The target is a YCII-related domain-containing protein from Mucor.

Target sequence: MTDKHHFMVVLHDYTDSGALDRRLSVRDKHLQGALKAESEGNLLVGGAILDNHESSKMKGSVLLLAAKSIEEIDDMIIQDPYYKAKVWEKWEVYPIKW

Starting antibody Fv, numbered sequentially along each chain: VH: QVQLQESGPGLVKPSETLSLTCTVSGGPLLNAVIQLGWIRQPPGKGLEWIGSIDHKGSTNYNPSLKSRVTISVDTSKNQFSLKMNSMTAADTAVYYCARIRVTTYSFPPPRTSLYVRYWGQGTLVTVSS VL: QSALTQPPSVSGAPGQRVAISCTGSSANIGAGNDVHWYQQLPRTAPKLLIYGNSERASGVPDRFSGSQSGTSASLVITGLQPEDEADYFCQSIESSSNDLVFGTGTKVTVL

Computed backbone of the complex, before any changes:
Amino acid sequence: MTDKHHFMVVLHDYTDSGALDRRLSVRDKHLQGALKAESEGNLLVGGAILDNHESSKMKGSVLLLAAKSIEEIDDMIIQDPYYKAKVWEKWEVYPIKW
Amino acid sequence: QVQLQESGPGLVKPSETLSLTCTVSGGPLLNAVIQLGWIRQPPGKGLEWIGSIDHKGSTNYNPSLKSRVTISVDTSKNQFSLKMNSMTAADTAVYYCARIRVTTYSFPPPRTSLYVRYWGQGTLVTVSS
Amino acid sequence: QSALTQPPSVSGAPGQRVAISCTGSSANIGAGNDVHWYQQLPRTAPKLLIYGNSERASGVPDRFSGSQSGTSASLVITGLQPEDEADYFCQSIESSSNDLVFGTGTKVTVL
């Protein structure tokens, strides 16, 4: 069955002093995966969560995804360079209508 | 493709400590969506969850067993273990290791879904003098 | 440690429909926690059958279906086959602790 649903995912970075450096070190590889997911229709919108707009220090990510289930989203996240490099610590998944 | 295999003694004397190890192959041992656990089944009876451990090392134990159970992980060997002190005849059972899938629903109030995706084959542990 | 209540046994002829109930409380199923189901063939380990109330695990025939309502859940087997003769267990969690809680088990007999 071709029954994709829409989800909003809020991801939170680790809060140790090295987390931002790890994020920056793998960001290109992460963005390559995001472009692939976008071309496949699985990623609709992606962006960084900031501490505020003045310092613009990245603290997390927000994703708008098309997927069959929360488990599919979880599987995608644990394969992402940001999870593997200990950038993303935890996340919240919200089913949404678009 | 993911497989779990229990190893350890099949016979334990009363009052002694049971020590079992589970080896995981064909996939990651632990991550944010995986917990590792132990479940037992006395002969002819139902399933009893013993306890679980998550990727941060946090443990959760069945309250009726908590005082005598320890679960630990050895990531270098892709293994996790159960120790249960003060064994009695009532502890005779088939012991299963388990790989538990975690899903969190974030809509208030938040809740967690936990289920055993992969079971070991089980090992019979008999407590007898 | 609480348990989810299941009937000890159910039976049916080949091709018939059987249903297995799983009754919990407001602290587990009634709190909105998912119900999962396991099949245990004779002398084997359990295997995942249904997860998330109604999702079939890989390779599970569509004659197996699950549902949840209120403090209870149900596993339905349609078109009963001789190989479906097994023990079936439901499972949920206790909301306050995330402790796993299993049902008492149901033996399905194919007549």

All structures and binding effects here are computed predictions, not measurements.

## Step 1: heavy T103M + Y115W

This variant is expected to bind about as well as the starting design, which is kept. Both positions lie in CDR-H3. Heavy Thr103 rests against target Ile70, and the longer Met also reaches Glu92 and Val93. Heavy Tyr115 hydrogen-bonds to target Glu71, whereas Trp gives up that bond and lies against Ile70. The antibody sits differently, and the added packing may offset the lost polar contact.

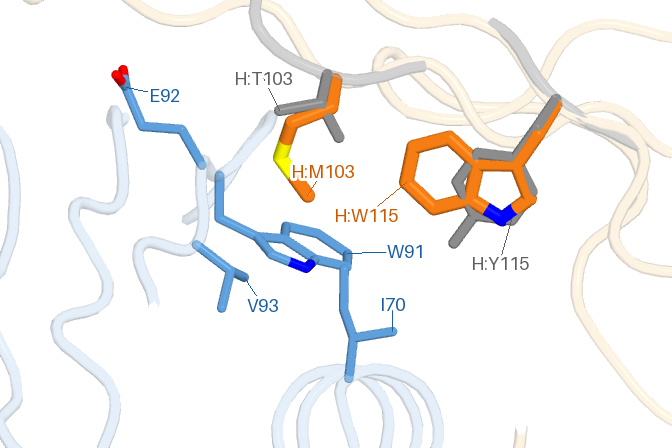
Heavy T103M + Y115W near target Ile70, Trp91, Glu92 and Val93, with the old binder overlaid on the new pose (old side chains gray, new orange, target blue). Throughout, dashed lines are the polar contacts of just the one model drawn; the text counts only contacts that most of the models share.

## Step 2: heavy R101S + F107Y

A much weaker binder is expected, and the model finds no reliable binding position. In CDR-H3, heavy Arg101 forms a salt bridge with target Asp75, lies against Glu71 and hydrogen-bonds to its backbone. Ser has neither the charge nor the reach for this acidic helix. Heavy Phe107, in the same loop, has no stable target contact, so losing Arg is the likelier cause.

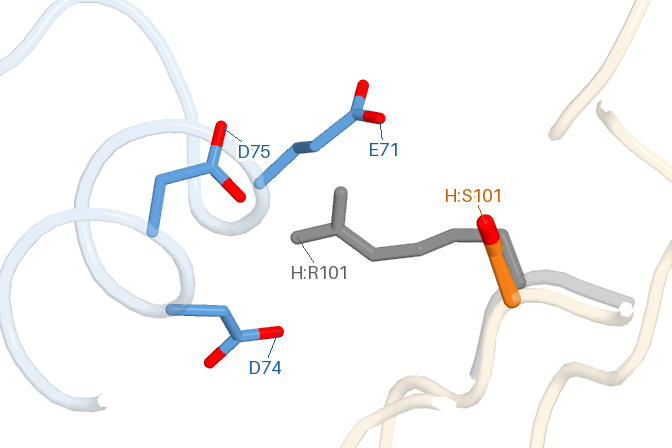
Heavy R101S beside target Glu71, Asp74 and Asp75.

## Step 3: heavy N31T + S106T

Together, these mutations are expected to make a far weaker binder, with no dependable pose. Heavy Asn31 in CDR-H1 touches target Ile78 and Tyr83. Heavy Ser106 in CDR-H3 sits against Glu92 and Tyr94 on a target strand and hydrogen-bonds to the Val93 backbone. Thr branches close to the main chain and could crowd either site.

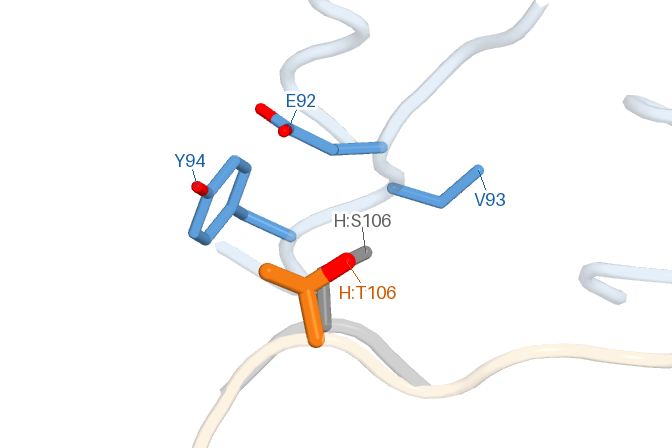
Heavy S106T beside target Glu92, Val93 and Tyr94.

## Step 4: heavy N31R + A32Y

The variant is expected to be a much weaker binder and cannot be placed with confidence. In CDR-H1, heavy Ala32 nestles against target Tyr83 and Trp91, with a backbone hydrogen bond to Tyr83. A Tyr ring may not fit there, while Arg at heavy 31 brings a long, charged side chain toward nonpolar Ile78.

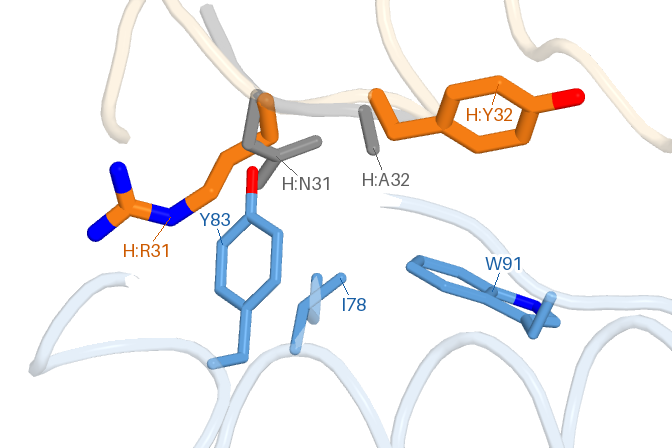
Heavy N31R + Y32 from A32Y, overlaid on the earlier pose, near target Ile78, Tyr83 and Trp91.

## Step 5: heavy R101E + Y115N

This pair yields a far weaker predicted binder whose placement is uncertain. Glu reverses the charge at heavy 101, probably turning the attraction to target Asp75 into repulsion. Asn at heavy 115 can still form hydrogen bonds, but may be too short to reach target Glu71 as Tyr does.

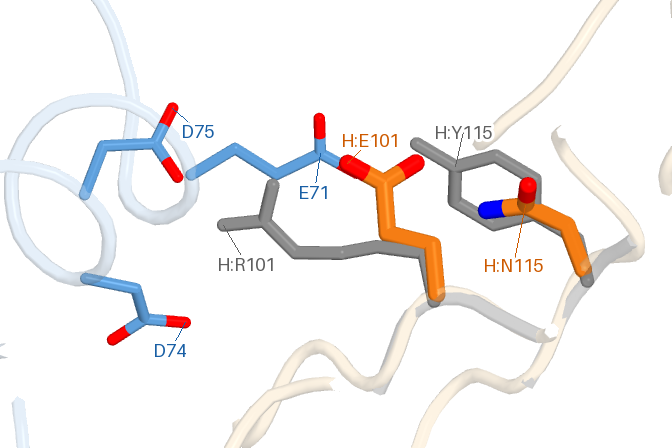
Heavy R101E + Y115N, overlaid on the earlier pose, near target Glu71, Asp74 and Asp75.

## Step 6: heavy A32P + F107I

A weaker binder is expected, again without a trustworthy pose. Pro restricts the backbone and lacks an amide hydrogen, so it could disturb how heavy 32 meets target Tyr83 and Trp91. Heavy Phe107 has no lasting contact to lose, though Ile might affect the loop's shape.

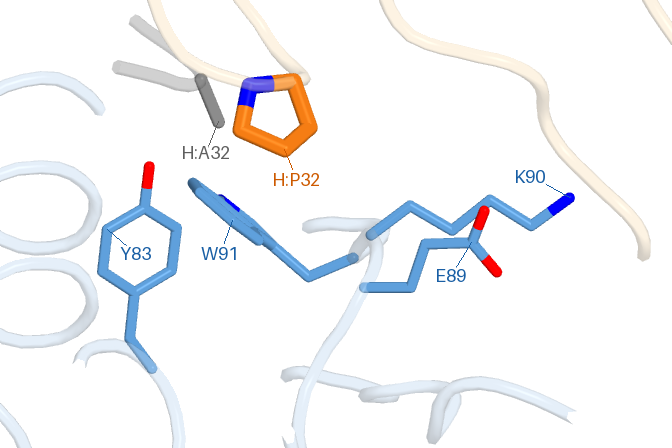
Heavy A32P beside target Tyr83, Glu89, Lys90 and Trp91.

## Step 7: heavy S106Q + R117Q

This variant is expected to be a stronger binder and becomes the best design so far. Heavy Gln106 keeps the packing on target Glu92 and Tyr94 but loses the bond to the Val93 backbone. Heavy 117, in CDR-H3, makes no consistent contact as Arg or Gln. Meanwhile, heavy Thr103 gains a hydrogen bond to target Glu71, so the benefit may come from a small adjustment of the loop.

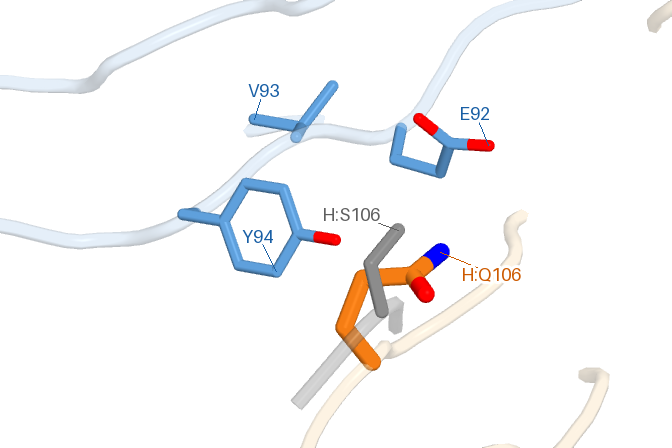
Heavy S106Q beside target Glu92, Val93 and Tyr94.

## Step 8: heavy T103Y + light Y51R

Against the new best design, this is expected to be a much weaker binder, with no settled pose. Heavy Thr103 now both packs on target Ile70 and bonds to Glu71, and a rigid Tyr ring may fit less easily than the flexible Met of step 1. Light Tyr51, a framework residue, only grazes Glu71. Arg could in principle pair with that acid, but the combination shows no benefit.

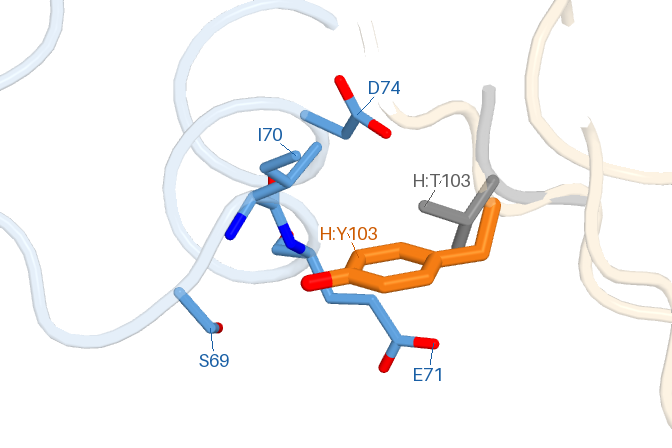
Heavy T103Y, overlaid on the earlier pose, near target Ser69, Ile70, Glu71 and Asp74.

## Step 9: heavy R101W + Y115I

The prediction is a far weaker binder that docks unreliably. Trp at heavy 101 cannot form the salt bridge to target Asp75, and Ile at heavy 115 cannot hydrogen-bond to Glu71. Hydrophobic side chains probably leave these carboxylates without suitable partners.

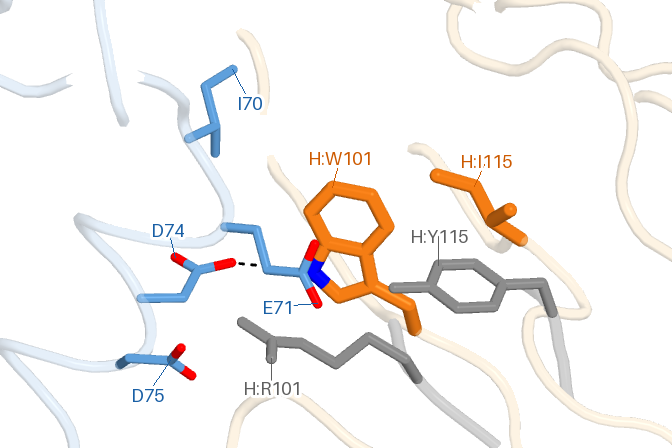
Heavy R101W + Y115I beside target Ile70, Glu71, Asp74 and Asp75.

## Step 10: heavy T103V + light Y51F

These conservative mutations are expected to give a much weaker binder, with no convincing pose. Each removes a hydroxyl while roughly preserving shape. Heavy Val103 cannot make Thr's hydrogen bond to target Glu71, and light Phe51 loses a polar group near the same residue. Either may matter, although the starting design docks without the Thr103 bond.

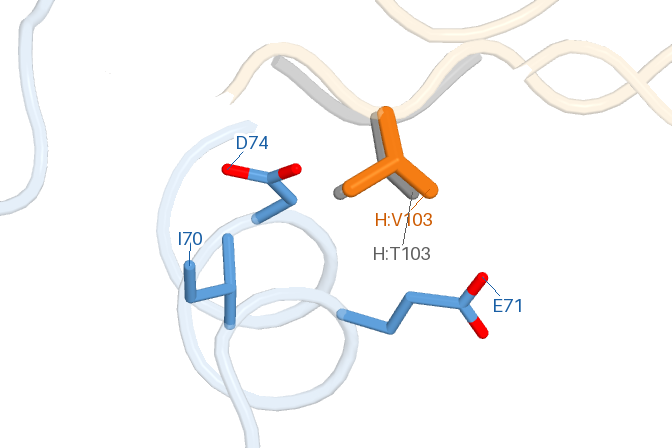
Heavy T103V, overlaid on the earlier pose, near target Ile70, Glu71 and Asp74.

## Step 11: heavy Y105F + F107H

Here the design is expected to be a far weaker binder, and its pose is unresolved. Heavy Tyr105 in CDR-H3 leans on target Ile70, a contact Phe should be able to keep, and heavy Phe107 has no firm hold on the target. The contacts do not explain this result.

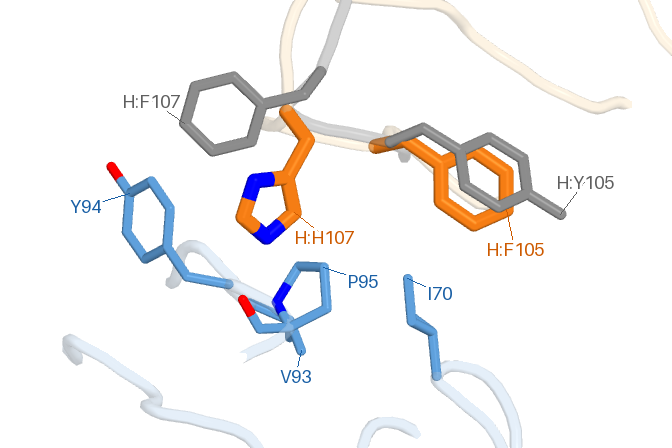
Heavy Y105F + F107H, overlaid on the earlier pose, near target Ile70, Val93, Tyr94 and Pro95.

## Step 12: heavy Y105E + F107M

A much weaker binder is predicted, with no clear docking position. Glu at heavy 105 replaces the ring on target Ile70 with a negative charge, likely a poor match for a nonpolar residue on an acidic helix. Any contribution from heavy Met107 cannot be separated out.

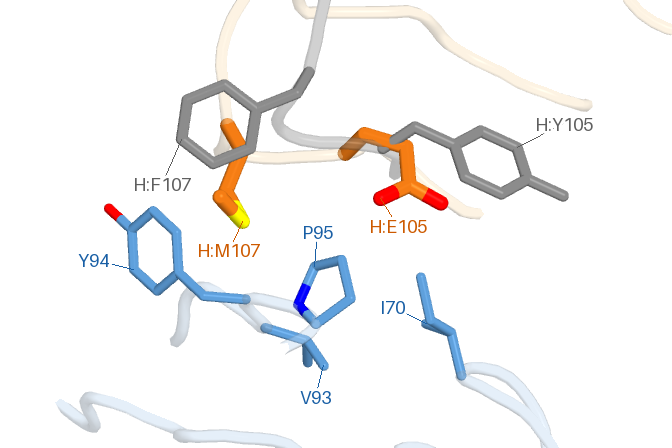
Heavy Y105E + F107M, overlaid on the earlier pose, near target Ile70, Val93, Tyr94 and Pro95.

## Step 13: heavy F107T + T112I

The result is expected to be a stronger binder, and both mutations join those of step 7 in the best design so far. Neither CDR-H3 position touches the target consistently, before or after, so contacts do not account for the gain. The new residues might favor the loop's bound shape.

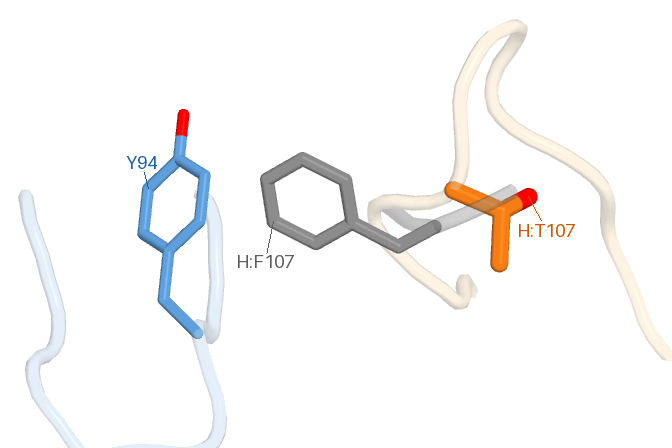
Heavy F107T near target Tyr94.

## Step 14: heavy V33Y + light Y51G

This combination is expected to be a far weaker binder and lacks a reliable pose. Heavy Val33 in CDR-H1 fits against target Asp74, Ile78 and Trp91, where helix meets strand, and Tyr may be too large for that space. Gly at light 51 removes a whole framework ring near target Glu71, which could also loosen support for CDR-H3.

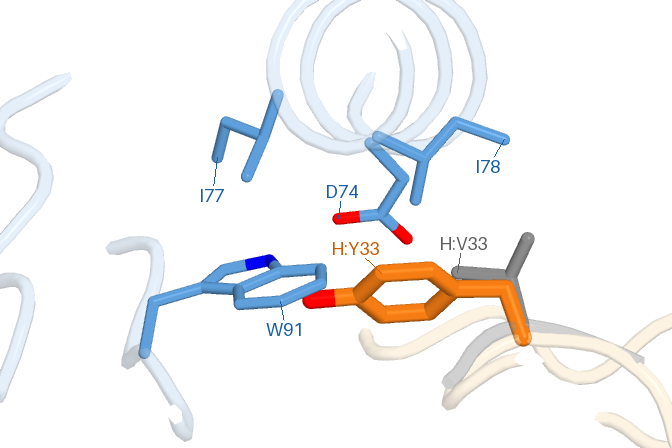
Heavy V33Y, overlaid on the earlier pose, near target Asp74, Ile77, Ile78 and Trp91.

## Step 15: heavy A32Y + Y105A

The model expects a much weaker binder and cannot position it confidently. As in step 4, Tyr at heavy 32 may crowd target Tyr83 and Trp91. Ala at heavy 105 also removes the ring covering target Ile70, so both heavy loops could be affected.

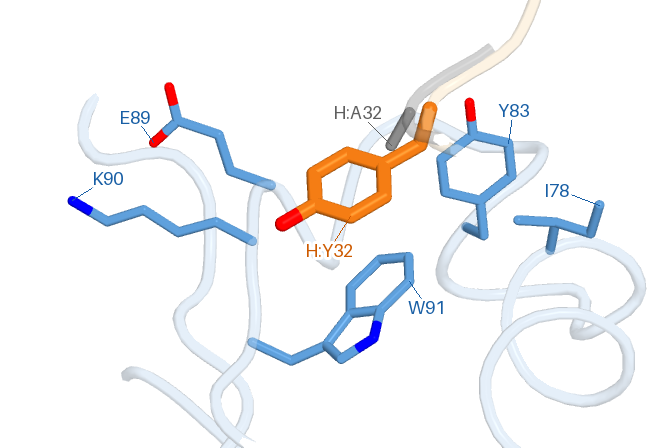
Heavy A32Y beside target Ile78, Tyr83, Glu89, Lys90 and Trp91.

## Step 16: heavy N31D + T103G

These mutations are expected to produce a far weaker binder with an uncertain pose. Heavy Asp31 keeps Asn's shape but puts a negative charge against target Ile78 and Tyr83. Heavy Gly103 has no side chain to pack on Ile70 or bond with Glu71, and may make the loop floppier.

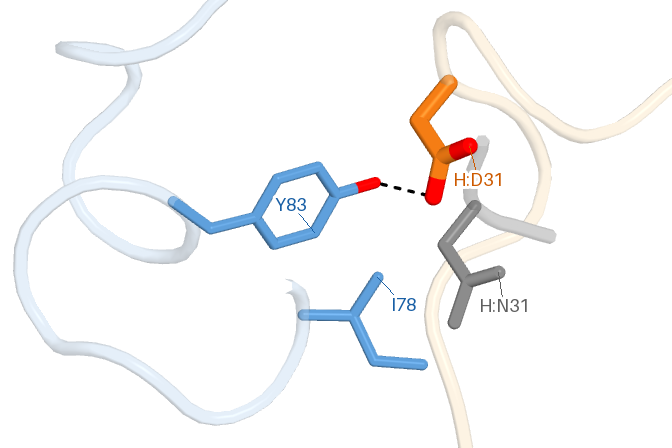
Heavy N31D beside target Ile78 and Tyr83.

## Step 17: heavy V33A + R101N

A much weaker binder is expected, with no well-defined complex. Ala at heavy 33 probably leaves a gap beside target Ile78 and Trp91. Asn at heavy 101 is polar, but shorter than Arg and uncharged, so it cannot keep the salt bridge to target Asp75.

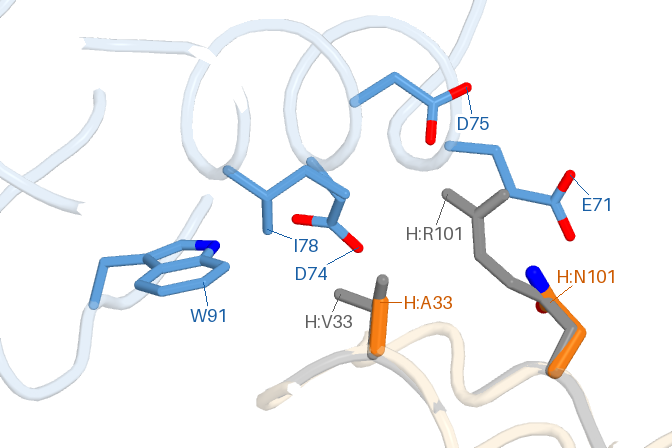
Heavy V33A + R101N, overlaid on the earlier pose, near target Glu71, Asp74, Asp75, Ile78 and Trp91.

## Step 18: heavy Q106S + Y115R

This variant is expected to be a stronger binder and becomes the best design so far. Returning heavy 106 to Ser restores the hydrogen bond to the target's Val93 backbone while keeping contact with Glu92 and Tyr94. Heavy Arg115 replaces Tyr's hydrogen bond and packing at target Glu71 with a salt bridge, adding positive charge against the acidic helix. Either mutation, or both, could supply the gain.

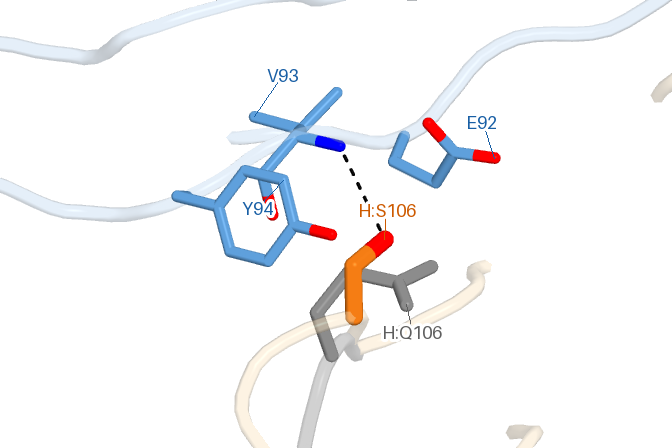
Heavy Q106S beside target Glu92, Val93 and Tyr94.

## The best design and what the target favors

The overall best design carries heavy F107T + T112I + Y115R + R117Q. It is expected to be a much stronger binder than the starting design, and its interface is modelled with confidence.

Final sequence: VH: QVQLQESGPGLVKPSETLSLTCTVSGGPLLNAVIQLGWIRQPPGKGLEWIGSIDHKGSTNYNPSLKSRVTISVDTSKNQFSLKMNSMTAADTAVYYCARIRVTTYSTPPPRISLRVQYWGQGTLVTVSS VL: QSALTQPPSVSGAPGQRVAISCTGSSANIGAGNDVHWYQQLPRTAPKLLIYGNSERASGVPDRFSGSQSGTSASLVITGLQPEDEADYFCQSIESSSNDLVFGTGTKVTVL

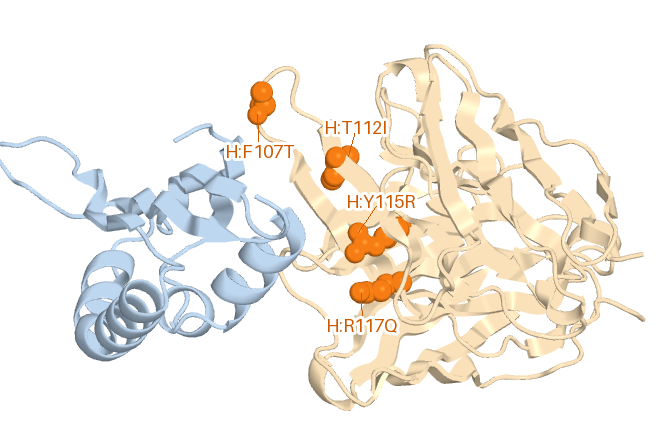
The whole final complex, with the target pale blue, the binder pale orange and side chains that differ from the start as orange spheres.

Because mutations come in pairs, preferences at single positions are inferences. The predictions favor positive charge against the target's acidic helix, with heavy Arg101 at Asp75 and heavy Arg115 at Glu71. Heavy Lys56 in CDR-H2, never varied, adds a salt bridge to target Glu89. Around target Ile78, Tyr83 and Trp91, they favor the compact, neutral heavy Asn31, Ala32 and Val33.

Target Ile70 is served by heavy Tyr105 and Thr103, the latter also bonding to Glu71, though Met103 is tolerated alongside Trp115 in a different pose. Heavy Ser106 suits the strand at Val93, and Gln is also accommodated. Gains can come from CDR-H3 positions without stable contacts, as with heavy Thr107 and Ile112 together.

The predictions argue against replacing heavy Arg101 or Tyr105, adding bulk or charge in CDR-H1, shrinking heavy Val33, and introducing acidic residues near the helix. Every variant that alters light Tyr51 is also predicted to bind much more weakly, so that residue is best kept.